The problem at this site is how to cover an irregular hydrophobic surface bordered by charges. A stretch of mostly loop, rich in proline and aliphatic residues, lies beside helices that present leucines, arginines and a glutamate. A binder has to bury the nonpolar groups while leaving the charged ones with water or a suitable partner.

The target is a bacterial ABC-type transport auxiliary lipoprotein component domain-containing protein, with this sequence: MKNRARFGNISWAFLLTVFFVAACSTTSPVAYYTLNTLPEMQQEIPAAVMDDTLAIGVGPVEFPKFLDRPQIVTRKSQNQIQVSEFHRWAGSFPGDFSRVLAKNISILLPTDRVAVYPWGEQFSPTYRIKLNVEQFDGRLGERVVLEVTWMVTDQEGTNKLLVRKSLIEEPVSEKNYEALVVAESNALATLSRTIVEEIRRLGK

The binder is a nanobody of 112 residues, which starts as: EVQLVESGGGLVQAGGSLRLSCVASGIDFFLFYMAWYRQPPGNERDWVATIVRDKEYYADSVKGRFTVSRDNAKNTLYLQMNSLEPEDTATYYCWDLLYLIWGQGTLVTVSS

Backbone model:
């Protein structure tokens, strides 16, 4: 009775230990992603060239509800999406879009006076940019599509200075989420250049 | 594909003049923020001049001697260099902020 109980207890403890280790090894880690900004080329731009009078307000940005989620969304077909539980945005996808757009614009004008909506009362934008994103998704190993209608207004937000529709496609170089996020970042860089080009024309 | 191509470099004696050109190709856009940089032999690139919209900016070392200008109809940026000094010897590069690209450079040699 004593030897059988001791042996039985050791056998149960070993089985429980093995089972616990196996359960832990079946869980895949979640990968978190952010959009990339343009590289900063700051070492050669003199401070005298910075336009202290130019201030840009970025936002609000409207997104389709199915894209406003933590999980990265991909297209399976025209009418079907996939939602990844193991590949997620590190924060808000609309928030990351606005952050990267604002940073890219600050690099490209150049100016340090760029803020994301909502900004405080001390920030007085020269131009406001309102965006309605109609599509920003893609297929792994194929392409990303960014379709956005955007508008530039004056300081008060009452006068429409221009309205544009941008349709941007970027290749996804590999069938993985890293390459998808790189392609999405490249699409946003292209949009950033388009917006800056139009803002530059307005300040002419 | 966007490309910048410099030309007009060469050998000149001190006190002389040269005019550099930078032609932008592969783009259909309004030239807006363009700059000239130079790299003296064995040294880092130094800023020379910038044109943004209708404003011109110059490094102190070239102010009064160099003039930057552009012709948007020809997609061309110019650098007129007068009263050249041996210290102006460098490879001159044009640069575009919108696409973050450099030209290939054109060598200017100023002999004493």

Every structure and effect described here is computed, and none comes from a binding measurement. Residues are numbered sequentially along each chain, not by an antibody scheme.

In the starting model, the binder's CDR3 reaches across much of the site: Trp95 lies on target Met41 and Ile45, Leu97 on Leu108 and Pro110, Leu98 and Tyr99 on Arg193, and Leu100 on Pro39. CDR1 touches target Val49, Pro110, Arg200 and Lys204, while CDR2 covers target Ala48 and Val49 and forms a salt bridge with Asp51. Each variant is made from the best design so far and compared with it. Mutations always refer to the binder.

Mutating Phe32 to Tyr in CDR1 leaves predicted affinity about the same. The ring still rests on target Arg200, the new hydroxyl hydrogen-bonds to target Asp51, and binder Tyr33 picks up target Ile45. The hydrogen bond may only repay the cost of taking its partners out of water. The starting design stays in place.

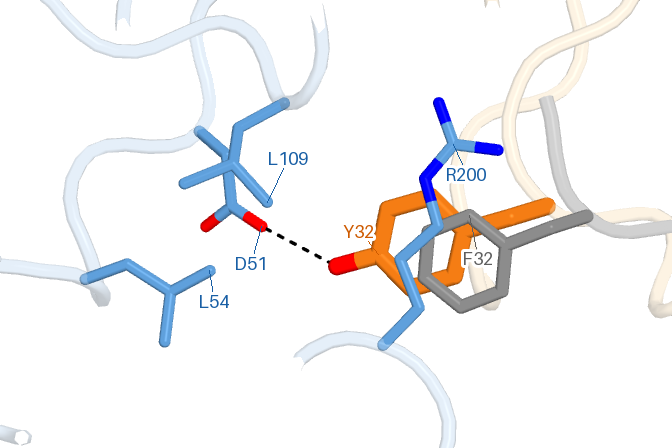
Phe32 to Tyr near target Asp51, Leu54, Leu109 and Arg200, with the old side chain gray, the new one orange and target residues blue. Here and below, any dashes link polar atoms that lie close in one sampled model; the discussion ignores those that don't recur across predictions.

With Tyr57 to Arg in CDR2, the modelled interface deteriorates sharply. The tyrosine covers target Ala48 and Val49, whereas the arginine variant cannot be placed reliably on the target. These small nonpolar side chains offer nothing to a positive charge, so they probably need the flat ring as a cover. Tyr57 stays.

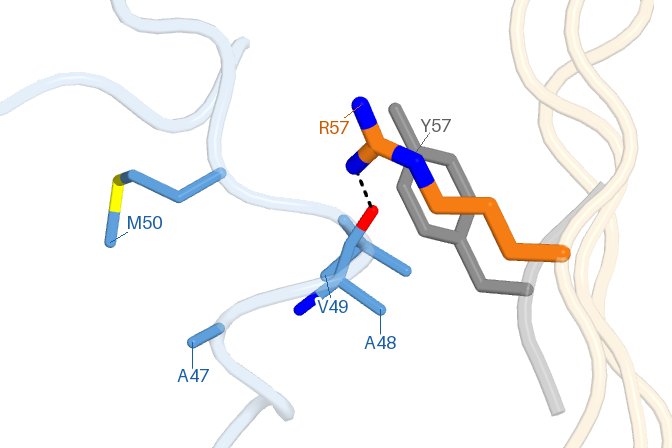
Tyr57 to Arg, with target Ala47, Ala48, Val49 and Met50.

Phe32 to Trp has a neutral predicted effect and is not kept. The indole lies against target Arg200 just as the phenyl ring does, with no additional partner. All three aromatics tried here perform alike, which suggests that ring size matters little for this contact.

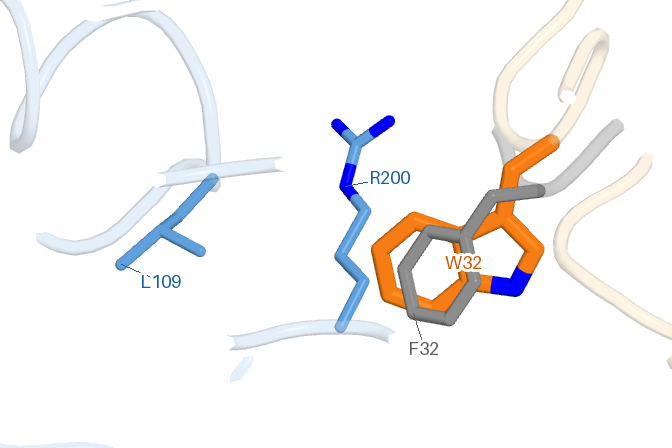
Phe32 to Trp beside target Leu109 and Arg200.

Leu98 to Ala in CDR3 is expected to hurt. The leucine lies along target Arg193 and Glu197, and its backbone hydrogen-bonds to Arg193; with alanine, the binding geometry becomes uncertain. Alanine has the same backbone groups, so the likely loss is the side chain's contact with the hydrocarbon stems of those charged residues. The leucine is retained.

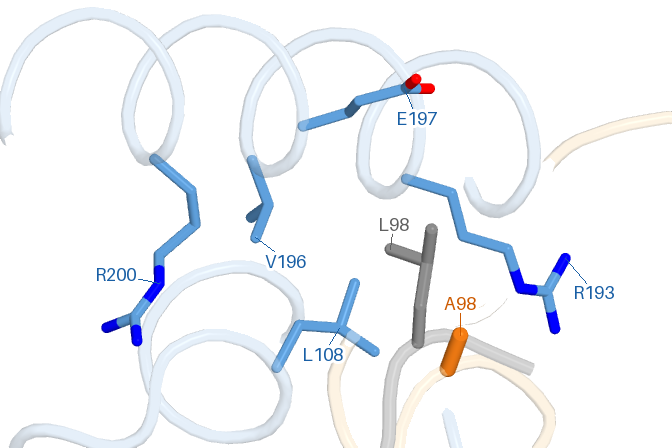
Leu98 to Ala, with target Leu108, Arg193, Val196, Glu197 and Arg200.

Predicted affinity decreases with Tyr33 to Asn in CDR1. Tyrosine touches both target Val49 and Pro110, linking two separate segments of the chain, while the asparagine variant yields no dependable model of the complex. A short polar amide is presumably a poor substitute between two nonpolar surfaces, and it is dropped.

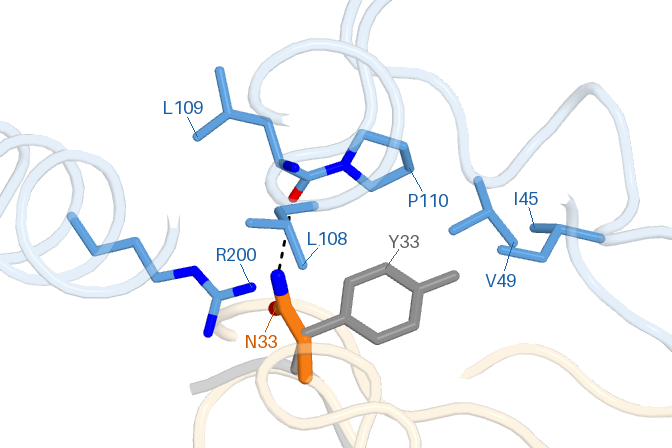
Tyr33 to Asn among target Ile45, Val49, Leu108, Leu109 and Pro110.

For Leu100 to Val in CDR3, the predicted effect is negative. Leucine reaches target Pro39, but with valine the nanobody's position is poorly defined. Both residues are hydrophobic, so the difference may lie in valine's shorter reach or in its branching next to the backbone. Leu100 remains.

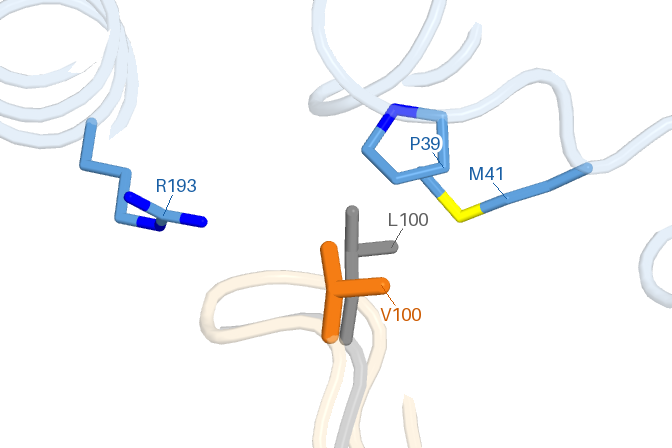
Leu100 to Val near target Pro39, Met41 and Arg193.

Tyr33 to Arg brings a large decrease in predicted affinity. The tyrosine's contacts with target Val49 and Pro110 give way to a complex too uncertain to interpret. Arginine has the length that asparagine lacks, but it would bring a charge into nonpolar surroundings. Together the two substitutions suggest a need for a broad, uncharged side chain, and the tyrosine stays.

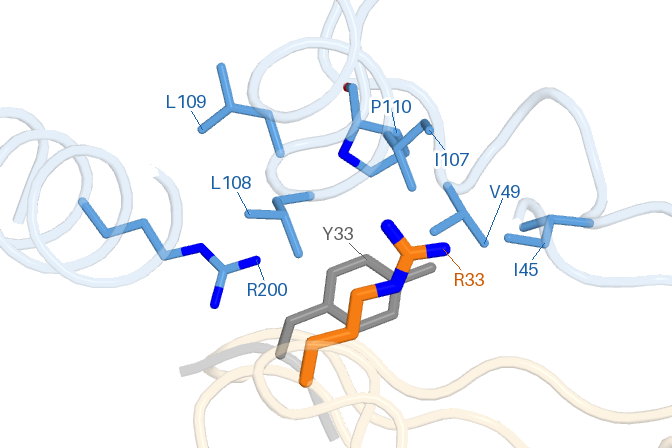
Tyr33 to Arg, with target Ile45, Val49, Leu108, Pro110 and Arg200.

Arg53 to Phe in CDR2 leaves the modelled interface about as good as before. The salt bridge to target Asp51 disappears, and the ring settles on target Arg200 and Lys204. Binder Asp54 gains a salt bridge to that lysine and binder Trp102 meets target Gln43, while binder Leu97 comes away from target Leu108 and Pro110. The gains and losses appear to cancel, and the mutation is not adopted.

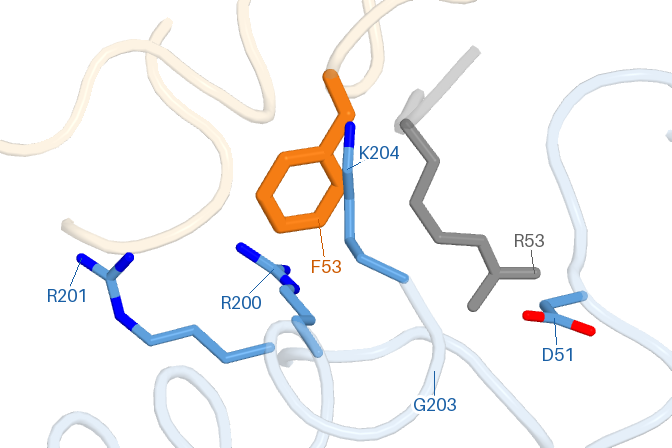
Arg53 to Phe near target Asp51, Arg200, Gly203 and Lys204.

The combination of Phe29 to Tyr, Phe32 to Ile and Leu100 to Phe is expected to hurt badly. Beforehand, these positions respectively graze target Glu197, rest on Arg200 and touch Pro39. Afterwards there is no trustworthy binding arrangement. Losing the ring at 32 or crowding position 100 could be responsible, but the three mutations cannot be separated, and none is carried forward from this variant.

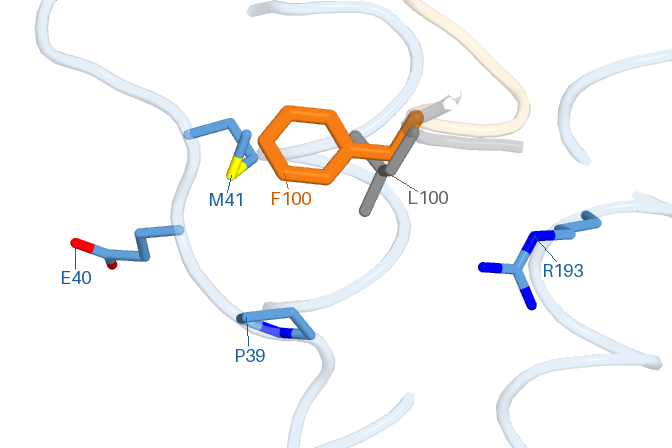
Leu100 to Phe, with the variant laid onto the earlier design's pose, near target Pro39, Glu40, Met41 and Arg193.

With Leu97 to Phe in CDR3, predicted affinity increases. Leucine contacts target Leu108 and Pro110; phenylalanine keeps Pro110 and trades Leu108 for Ile45. Nearby, binder Tyr33 shifts from target Pro110 to Leu109, and binder Trp47 and Arg53 gain target Val49 and Gly203, respectively. The larger ring seems to fill the space between two hydrophobic segments more fully. This variant becomes the best design so far.

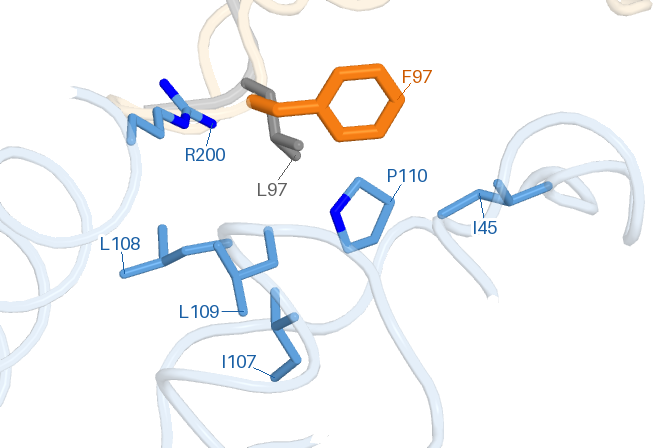
Leu97 to Phe among target Ile45, Ile107, Leu108, Leu109 and Pro110.

The modelled interface deteriorates when Phe97 is mutated to Met. Methionine retains target Ile45 and Pro110 and even adds Leu108, although binder Leu100 loses target Ile107. Its own contacts therefore do not explain the result. Since phenylalanine outperforms both leucine and methionine, a rigid, flat shape may be what this space favors. Phe97 is kept.

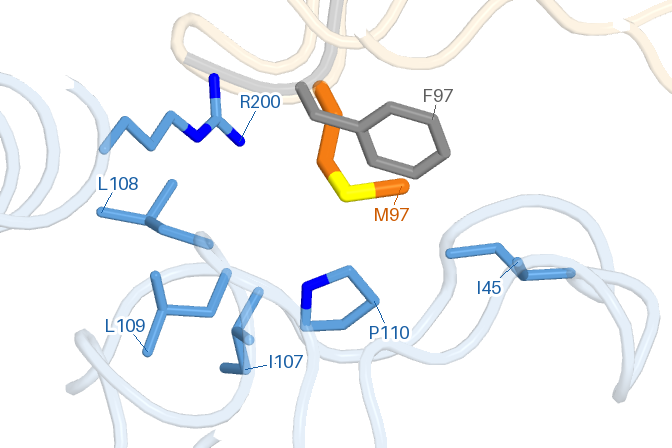
Phe97 to Met, with target Ile45, Ile107, Leu108 and Pro110.

Thr50 to Phe in CDR2 is expected to help. Threonine touches only target Val49, whereas the ring extends over Ile45, Pro46 and Val49. Binder Trp47 gives up target Val49 and binder Arg53 leaves target Gly203, but replacing a small polar group with a broad nonpolar face probably outweighs those losses. The best design so far now carries both Phe50 and Phe97.

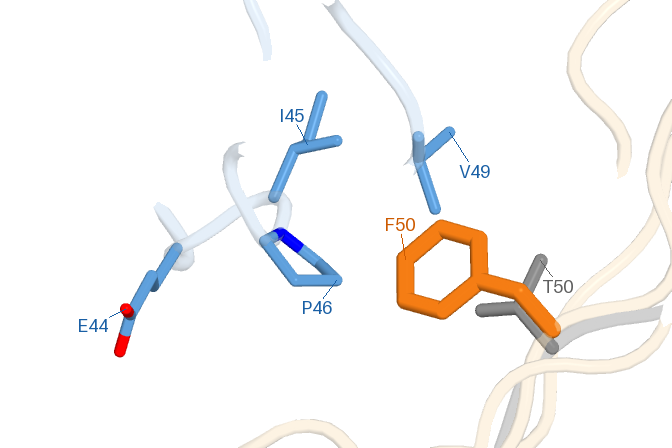
Thr50 to Phe against target Glu44, Ile45, Pro46 and Val49.

The predicted effect of Leu98 to Glu is negative. The backbone hydrogen bond to target Arg193 survives, but the leucine's packing against target Arg193, Glu197 and Arg200 is lost, and the new carboxylate sits close to Glu197. Repulsion probably adds to the loss of nonpolar contact already suspected with alanine. Nearby arginines are not enough to make an acid suitable, so Leu98 stays.

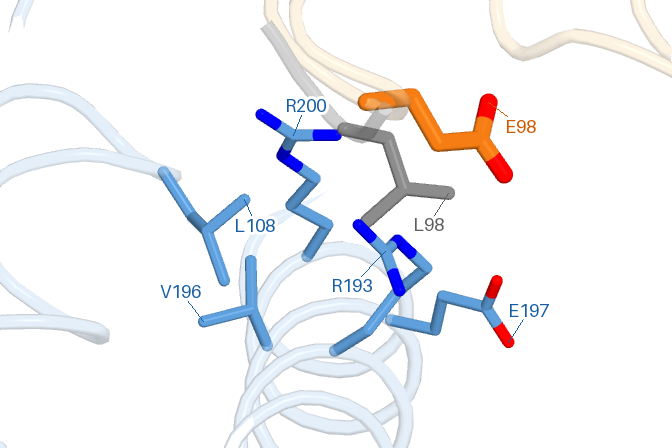
Leu98 to Glu near target Arg193, Val196, Glu197 and Arg200.

Making Leu31 to Val, Phe50 to Leu and Arg53 to Gly together causes a steep decrease in predicted affinity. Position 31 has no persistent contact in either form. Leu50 holds target Val49 but no longer reaches Ile45 or Pro46, and Gly53 gives up the arginine's current hydrogen bond to the target Val49 backbone and salt bridge to target Asp52. The binder's Tyr37 and Arg45 also lose target Met41 and Gln43, while CDR1 contacts rearrange. Weaker coverage of the target's loop is a plausible cause, though no mutation is isolated. The variant is set aside.

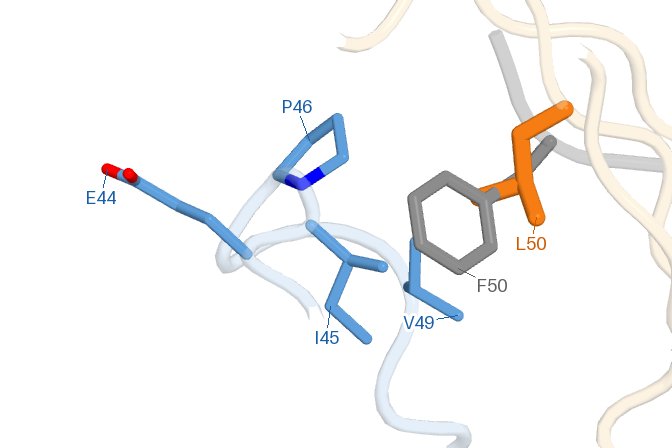
Phe50 to Leu, with target Glu44, Ile45, Pro46 and Val49.

With Phe29 to Tyr, Phe32 to Tyr and Val52 to Phe together, the modelled interface improves. Tyr29 only brushes target Glu197. Position 32, which has no lasting contact in the preceding design, now lies on target Arg200 and Arg201. Where Val52 touches target Val49, Phe52 spreads over Asp51, Leu54, Leu109 and Pro110. Binder Tyr33 exchanges target Arg200 for Leu108 and Pro110, and binder Arg53 hydrogen-bonds to the target Ile199 backbone, while binder Phe97 and Leu98 lose target Pro110 and Glu197, respectively. Added burial at 52 is an attractive explanation, but the gain can only be credited to the set. All three are carried forward.

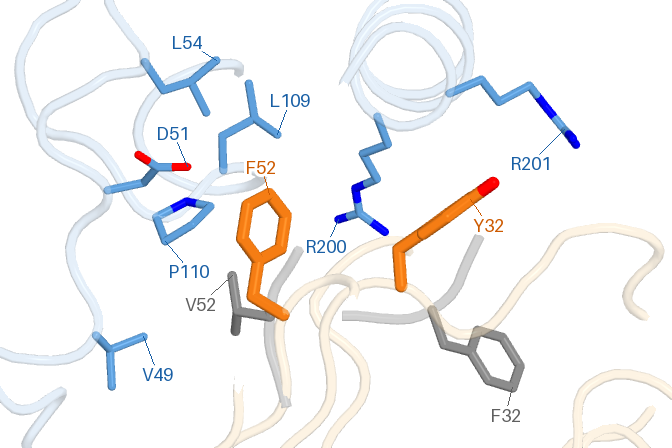
Val52 to Phe and Phe32 to Tyr, with target Val49, Asp51, Leu54, Leu109, Pro110, Arg200 and Arg201.

Tyr99 to Glu in CDR3 is expected to hurt severely. Tyrosine lies against target Arg193, and glutamate instead forms a salt bridge and a backbone hydrogen bond with it. Other contacts shift too: binder Tyr32 leaves target Arg200 and Arg201, and binder Tyr33 moves from target Leu108 to Arg200. A salt bridge at the edge of an interface competes with water, and it may be worth less here than the ring's packing and the arrangement it supports. Tyr99 is retained.

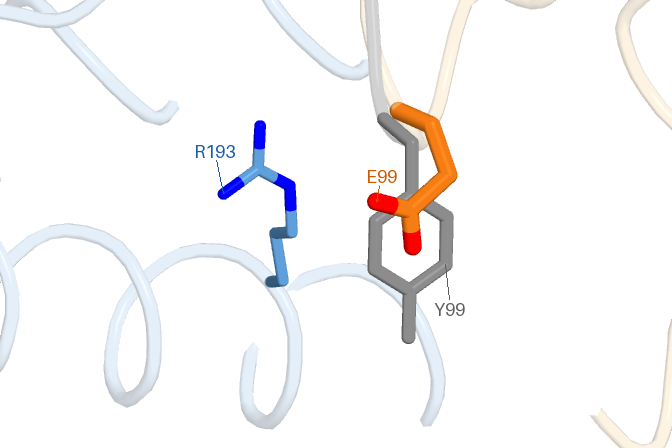
Tyr99 to Glu beside target Arg193.

Predicted affinity is essentially unchanged by Tyr32 to Trp, Phe52 to Leu and Arg53 to Gly in combination. Trp32 keeps target Arg200 and swaps Arg201 for Pro110, while Leu52 touches target Val49 and Pro110 in place of the ring's wider patch. Gly53 loses the arginine's hydrogen bonds to the target Ile199 and Arg200 backbone, along with its packing, and binder Leu98 regains target Glu197. Neither Phe52 nor Arg53 appears indispensable, although compensation among the mutations is possible. The variant is not adopted.

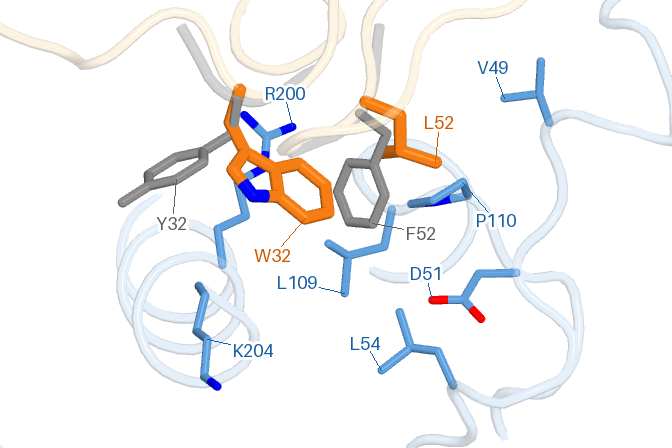
Phe52 to Leu and Tyr32 to Trp, with target Val49, Asp51, Leu54, Leu109, Pro110 and Arg200.

The best design overall carries Phe29 to Tyr, Phe32 to Tyr, Thr50 to Phe, Val52 to Phe and Leu97 to Phe. Its predicted affinity is far above that of the start, and its interface is modelled with confidence. Its sequence is: EVQLVESGGGLVQAGGSLRLSCVASGIDYFLYYMAWYRQPPGNERDWVAFIFRDKEYYADSVKGRFTVSRDNAKNTLYLQMNSLEPEDTATYYCWDFLYLIWGQGTLVTVSS

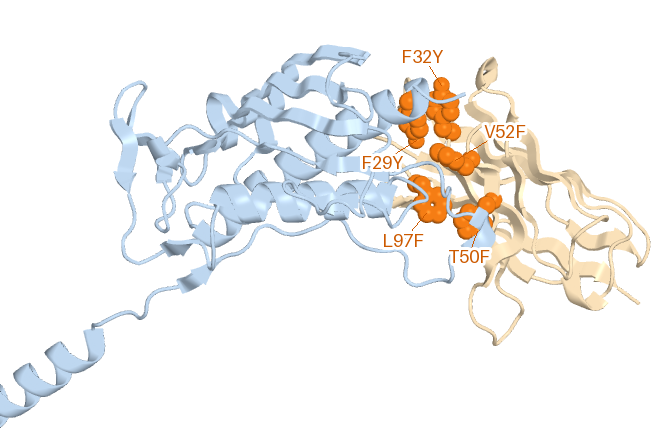
The whole final complex, with the target pale blue, the binder pale orange and the side chains that differ from the start as orange spheres.

Against this target, the predictions favor broad aromatic coverage of the hydrophobic surface running from Met41 to Val49 and across to Leu108, Leu109 and Pro110. The clearest gains come from binder Phe50, over target Ile45, Pro46 and Val49, and binder Phe97, which ends up on target Met41 and Ile45. Binder Tyr33 and Tyr57 are best left as rings, and binder Leu100 seems to need its reach toward target Pro39. Framework residues of the binder, including Tyr37, Trp47 and Trp102, add to the coverage of the target's loop.

Even along the target's charged helix, the predictions favor packing, with leucine at binder position 98 and tyrosine at 99 against target Arg193. There is more freedom at binder position 32, where all three aromatics serve, at 52, where phenylalanine and leucine both appear in well-performing combinations, and at 53, whose polar contacts seem replaceable. The changes to avoid on the binder are arginine at 33 or 57, glutamate at 98 or 99, and smaller or more flexible substitutes at 33, 97, 98 and 100. A new hydrogen bond or salt bridge is not in itself a reason to expect tighter binding.